# Designing a minibinder against aspartate 1-decarboxylase

A proline at the start of a short helix is the landmark of this site on bacterial aspartate 1-decarboxylase. Valine, methionine and alanines follow it, with a glutamate on a nearby strand. Every structure and binding effect described here is predicted by computation, and none has been measured.

Target: MLRSVLYSKCHRATVTAADLNYEGSLSLDPVLMAACGWAPHEHIHVVNINNGHRFETYLIEAPTSGTGTVQINGAAARLCQVGDLVIILSYCQLETHLINTWAPNIVCVNVQNQVITSPSHPKEPIRA

Starting binder, 90 residues: SKEDRKFPVRVALFPKGDKYRVVAVVRKKDGSVVVLEILIKVLKEKLEDGSYEVEVLEAKVLQALPNPELYIEEMLEEAVDAVEEKLEQQ

In silico complex, binder last:
């Protein structure tokens, strides 16, 4: 039995551009694509932290690596503003017997969308 | 030795005609990050074993740490291996 699990996410990336008049996609810095394990045309989900909107699209690579590009293209540009924080994520199918050993890939970035290893504060709930 | 080291190298391939733009990322537990961008050309002639020969045209360090040479060599090997694996699937 296959189960849908989080494959990878880019957590709290800053939207760098929005272009309503371009074909629907998300243009992503190739460095972020590599860090997240994503390829061109891969299906991804976007959650906008600033306004609560959610949408789905596919990736295309930005032309220059290391720039921190997160560009929302097409109609989805109405759902984001430059400077908004988003979570970009994808799911995969995993056999049930692998669930207990699965660890999703979590990529954190700084305000310039450069890859870092951890945020400045914990994200997990504190237990009693 | 490659056998004694386990650090995950994440590689993305971006085909460009007879070339691949390859981005490789390592995130170390100590908080450091190494990023390479590698341009690899696929040579047109198939080898006798059915594989293709590739040539590294350039390698650019986008983000690095002290002692990058130990990581750069392995990251280049992973980039070449990823391109060769992709070509074998064709």

The binder lays a β-sheet against the site. Each mutant is built from, and compared with, the best design so far, called the parent. Mutations always refer to the binder.

1. The mutant R21M, V25I, K28S, V35E is predicted to bind far more weakly than the parent. It has no reliable modelled position on the target. In the parent, R21 hydrogen-bonds to the backbone of target P63, V25 rests on target A34 and A35, K28 grazes target T117, and V35 covers target V31. Placing a charge against that valine may be costly, but the four mutations cannot be separated.

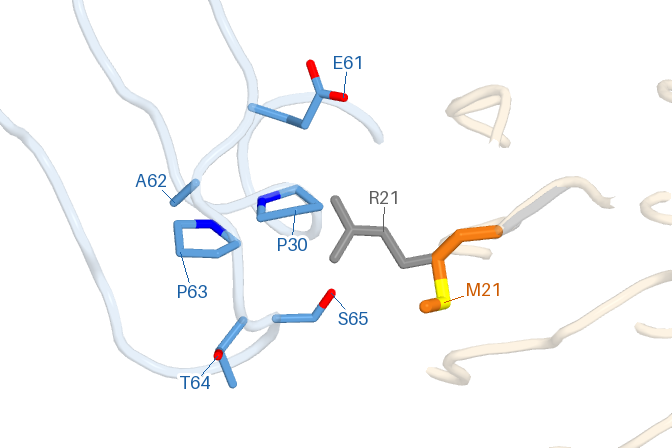
R21M, overlaid on the parent's pose near target E61, P63 and S65, with the old side chain gray, the new one orange and target residues blue. Only one of the repeated predictions is pictured each time, with dashes for its possible hydrogen bonds; the text counts only contacts that most of the models share.

2. If F14H is made, the binder is expected to bind much worse. F14, on the first strand, lies against target P30, M33, P40 and E61, and with histidine no convincing complex emerges. A smaller, more polar ring probably suits this largely nonpolar patch poorly.

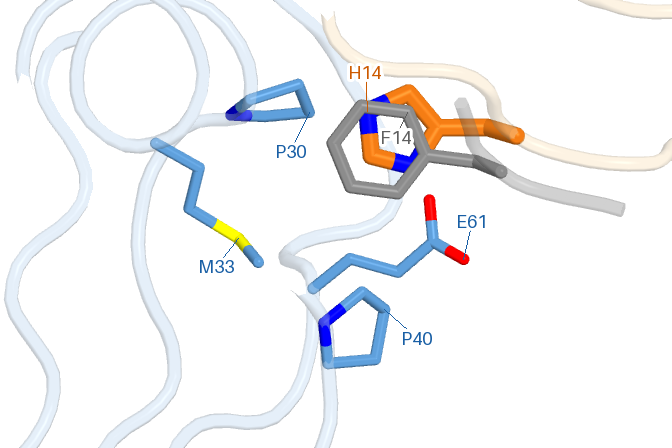
F14H beside target P30, M33, P40 and E61.

3. In terms of predicted binding, G31N is neither a gain nor a loss. On the third strand, glycine only brushes target T117, whereas asparagine hydrogen-bonds to it. A bond at an exposed edge may merely replace one to water. The parent stays.

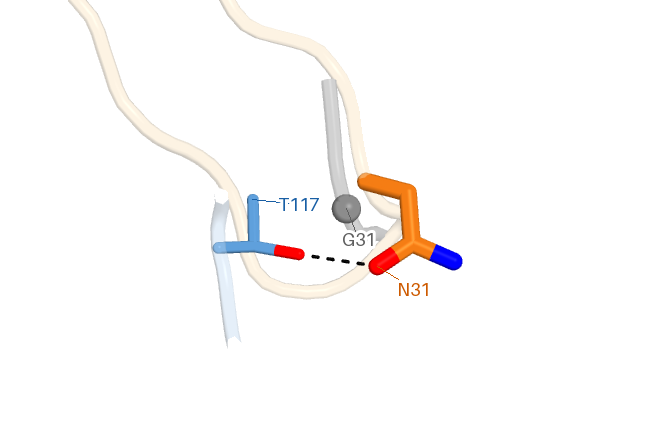
G31N beside target T117.

4. Once Q63L is introduced, the modelled interaction weakens. This fourth-strand position makes only glancing contact with target V115, as glutamine or as leucine, so the contacts do not explain the loss.

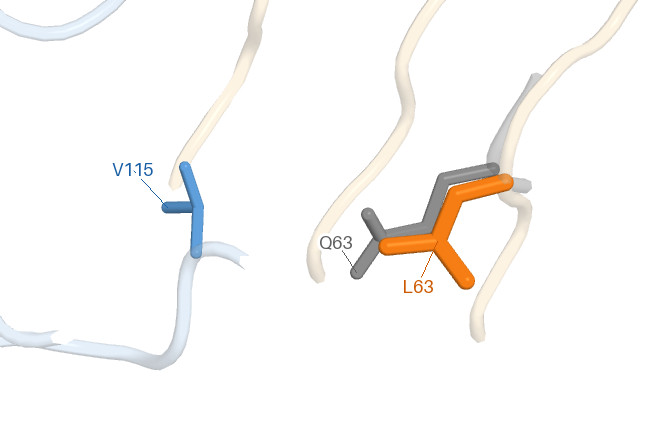
Q63L beside target V115.

5. Carrying I40V and P66G, the computed complex appears more stable than the parent's. Neither position 40, on the third strand, nor position 66, in a loop, has a lasting target contact before or after. The effect may be indirect, through the binder's own fold, and cannot be assigned to either mutation. This mutant becomes the parent.

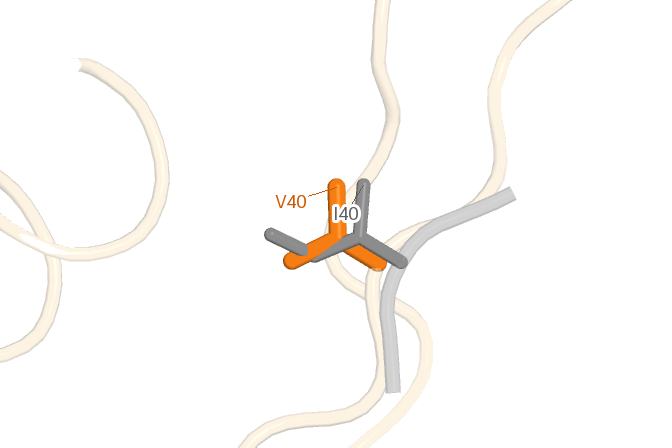
I40V, with no target residue close enough to draw.

6. The mutant R10S, F14V has weaker predicted binding than the parent. On the first strand, R10 lies against target A35 and N105, while serine only skims target A34 and A35. Valine at 14 keeps target E61 but loses P30, M33 and P40. The lost nonpolar cover is a plausible cause, although both mutations shrink the interface.

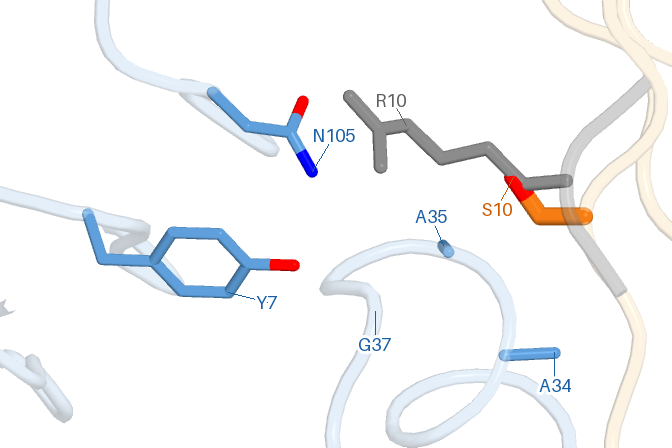
R10S near target A34, A35 and N105.

7. With K28H, the binder is expected to bind about equally well. Lysine and histidine at this second-strand position both scarcely reach target T117, which suggests that little depends on the choice. The parent is unchanged.

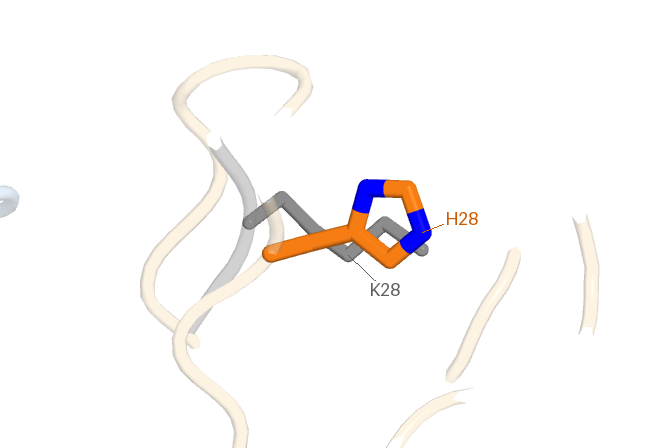
K28H, with no target residue close enough to draw.

8. For predicted binding, A12G is an improvement over the parent. The first-strand alanine presses against target A34, which glycine hardly meets. Less contact does not itself explain a gain, though removing the methyl group may let the sheet settle more comfortably against the helix. This mutant is the new parent.

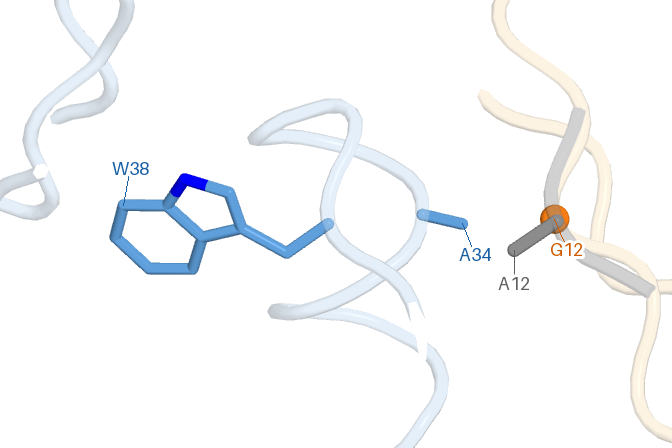
A12G near target A34 and W38.

9. Once R21G, K28N, K29V and E37Y are introduced, the predicted interaction weakens sharply. No dependable binding arrangement remains. In the parent, R21 forms a salt bridge with target E61 and hydrogen-bonds to the backbone of target A62 and P63, while E37 hydrogen-bonds to target S65. K28 and K29 just graze target T117 and R127, respectively. Losing both polar links along one edge may matter, but no mutation is tested alone.

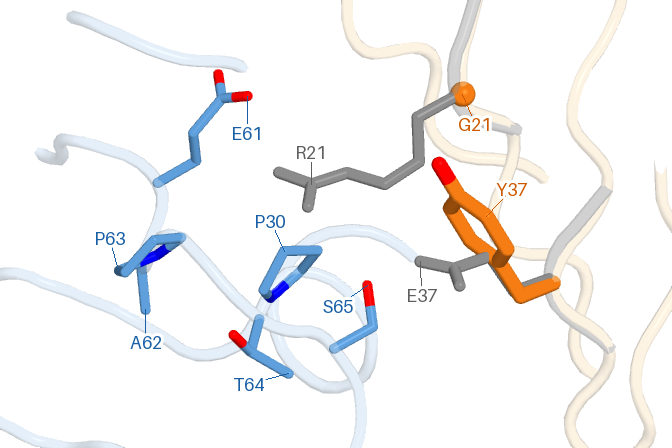
R21G and E37Y, overlaid on the parent's pose near target E61, A62, P63 and S65.

10. Carrying F14Y, K16R, E37Q and L62V, the modelled complex appears less stable. Tyrosine gains a hydrogen bond to the backbone of target P30 and keeps target M33 and E61, but loses P40. R16 preserves the lysine's salt bridge to target E61, and Q37 preserves the bond to target S65. Valine at 62 gives up the leucine's contact with that serine, and R21 loses its bond to target P63. The new hydrogen bond apparently does not offset these losses.

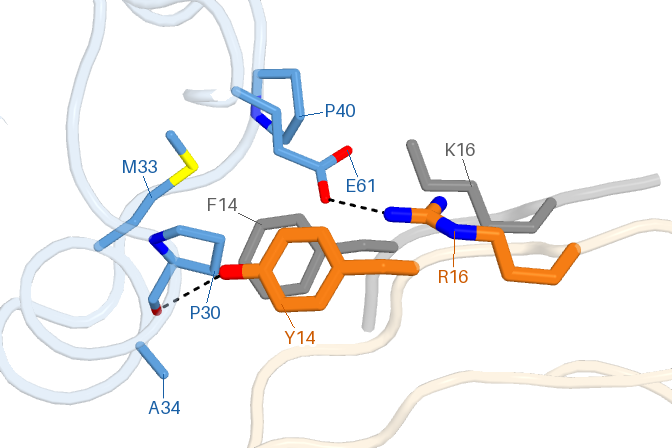
F14Y and K16R near target P30, M33, P40 and E61.

11. The F14M mutant is predicted to bind more weakly than the parent. Methionine retains only target E61 among the phenylalanine's partners, and the neighbouring K16 loses its salt bridge to that glutamate. Hydrophobicity alone therefore seems insufficient: a flat, rigid ring probably covers the patch better than a flexible chain.

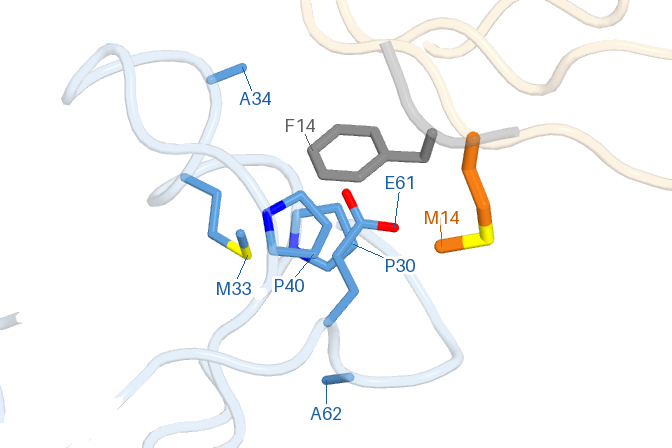
F14M near target P30, M33, P40 and E61.

12. If R10D, K16R, R21N and K28H are made, the binder is expected to bind better. D10 still lies against target A35 but no longer reaches N105. R16 maintains the salt bridge to target E61, and H28 remains marginal to target T117. N21 surrenders the arginine's salt bridge and backbone bonds, and merely brushes target S65. These contacts do not account for the gain, and no single mutation can be credited. The result does suggest that R21 is dispensable, so its loss need not explain mutants 1 and 9. All four mutations pass into the new parent.

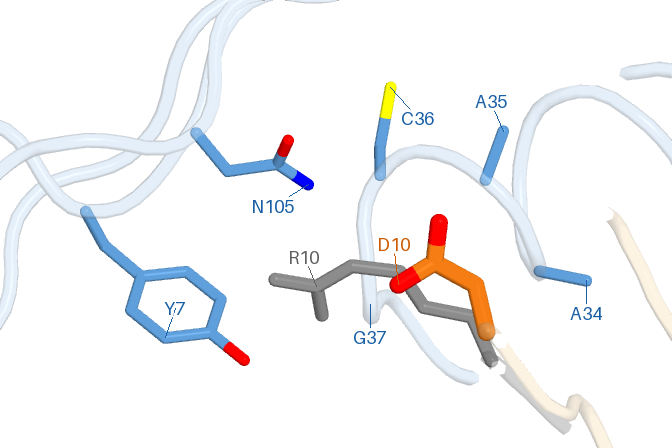
R10D near target A34, A35 and N105.

13. In predicted binding, P8E with F14I is a large step backward. The mutant cannot be placed on the target with confidence. P8 sits in a loop without lasting target contact, whereas F14 spans target P30, M33, P40 and E61. Replacing the ring with a β-branched chain is the likelier cause, although the proline could matter to the fold.

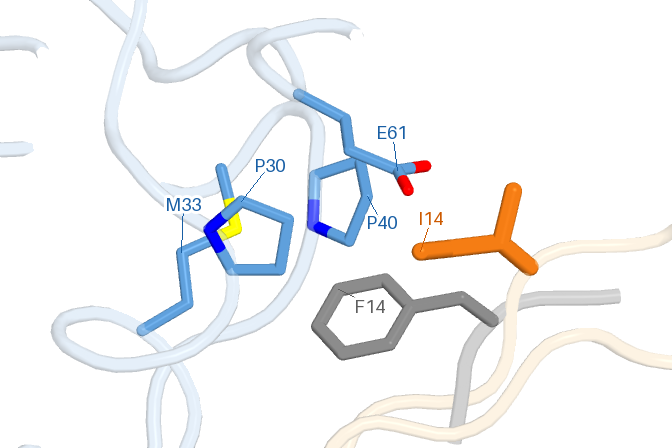
F14I, overlaid on the parent's pose beside target P30, M33, P40 and E61.

14. Once R27M is introduced, the computed interaction weakens. From the second strand, R27 hydrogen-bonds to target N105 and to the backbone of target A35 and I106, while lying along target V115. Methionine makes none of these bonds and rests against target T117 and K123 instead. Binder V25 also takes over contact with target V115 from binder V33. The arginine's multiple hydrogen-bond donors seem to be what this spot needs.

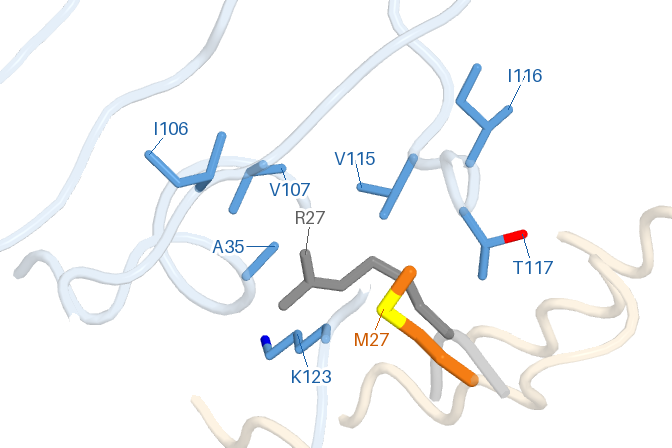
R27M near target A35, I106, V115, T117 and K123.

15. Carrying D10L and E37Y, the predicted complex appears less stable than the parent's. Leucine meets target A35 just as aspartate does. Tyrosine, on the third strand, trades the hydrogen bond to target S65 for a faint contact, while binder V33 gains contact with target T117. The lost bond is a reasonable suspect, though removing the charge at 10 may contribute.

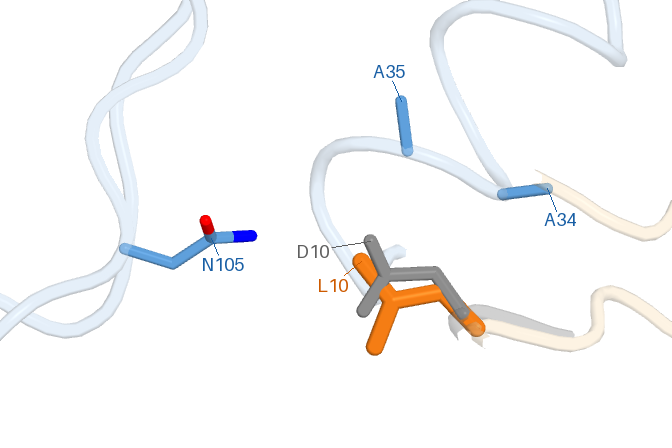
D10L near target A34, A35 and N105.

16. The mutant P8R, R27F, S32K, Q63E has far weaker predicted binding than the parent. It yields no trustworthy arrangement on the target. In the parent, P8 has no persistent target contact, S32 skims target T117, and Q63 skims target Q114 and V115. Phenylalanine cannot supply the hydrogen bonds of R27, which fits mutant 14, but the other mutations may deepen the loss.

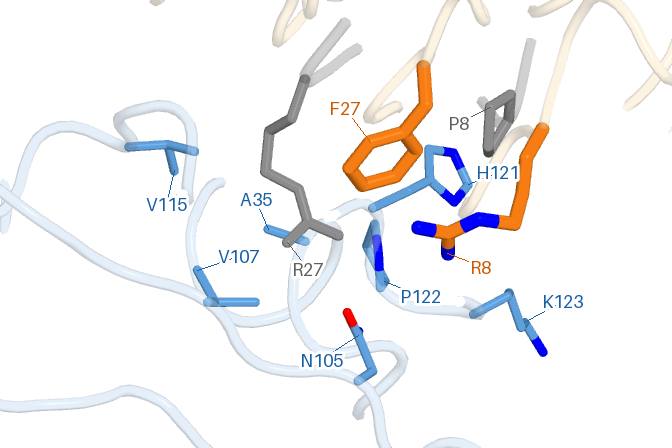
R27F and P8R, overlaid on the parent's pose near target A35, N105, V115 and K123.

17. With F14L and N21V, the binder is expected to bind worse. Leucine keeps target P30 and E61 but loses M33 and P40, and valine drops the asparagine's slight contact with target S65. R16 also loses its salt bridge, and V25 its contact with target A35. Incomplete cover at position 14 is again the probable cause, though it is not isolated here.

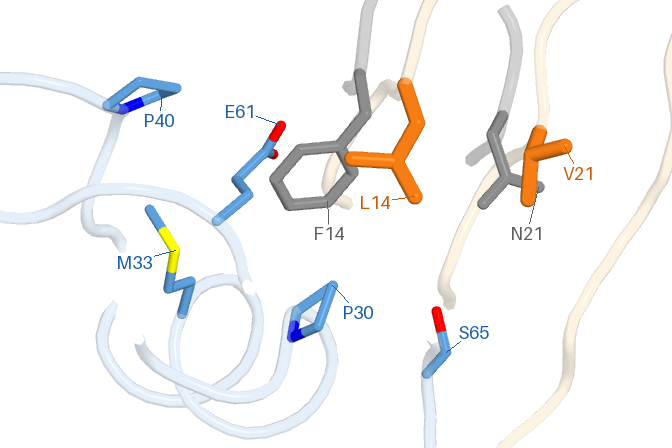
F14L and N21V near target P30, M33, P40, E61 and S65.

The best design is mutant 12, which carries R10D, A12G, K16R, R21N, K28H, I40V and P66G. It is predicted to bind far better than the starting binder, with a confidently modelled interface.

Final binder: SKEDRKFPVDVGLFPRGDKYNVVAVVRHKDGSVVVLEILVKVLKEKLEDGSYEVEVLEAKVLQALGNPELYIEEMLEEAVDAVEEKLEQQ

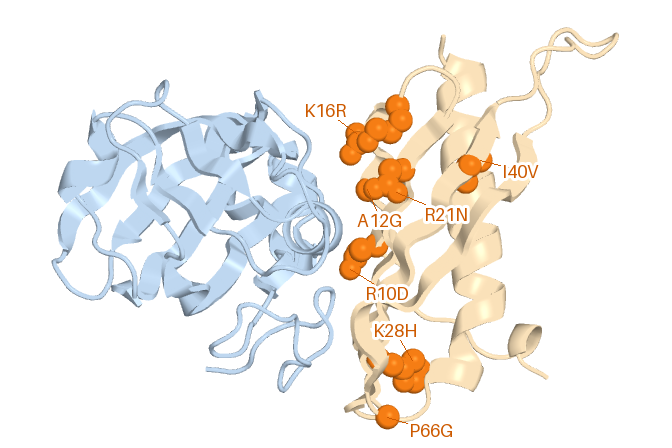
The final complex, with the target pale blue, the binder pale orange and side chains that differ from the start as orange spheres.

The predictions favor a binder with two anchors. One is phenylalanine at 14, covering target P30, M33, P40 and E61. The other is arginine at 27, hydrogen-bonding to target N105 and the backbone of A35 and I106. Every mutant that replaces either has weaker predicted binding.

Around them, the best model uses valines at 23, 25, 33 and 35 to cover target V31, A34, A35, V115 and I116, and aspartate at 10 against target A35. A positive side chain at 16 pairs with target E61, while a hydrogen-bonding side chain at 37 and leucine at 62 meet target S65. These supporting positions are not tested singly. Glycine is favored over alanine at 12, facing target A34, and positions 28 and 31 tolerate the polar replacements tried. The changes to avoid are a smaller, more flexible or more polar residue at 14, a nonpolar one at 27 and leucine at 63. On less direct evidence, a charge at 35 and tyrosine at 37 are also disfavored.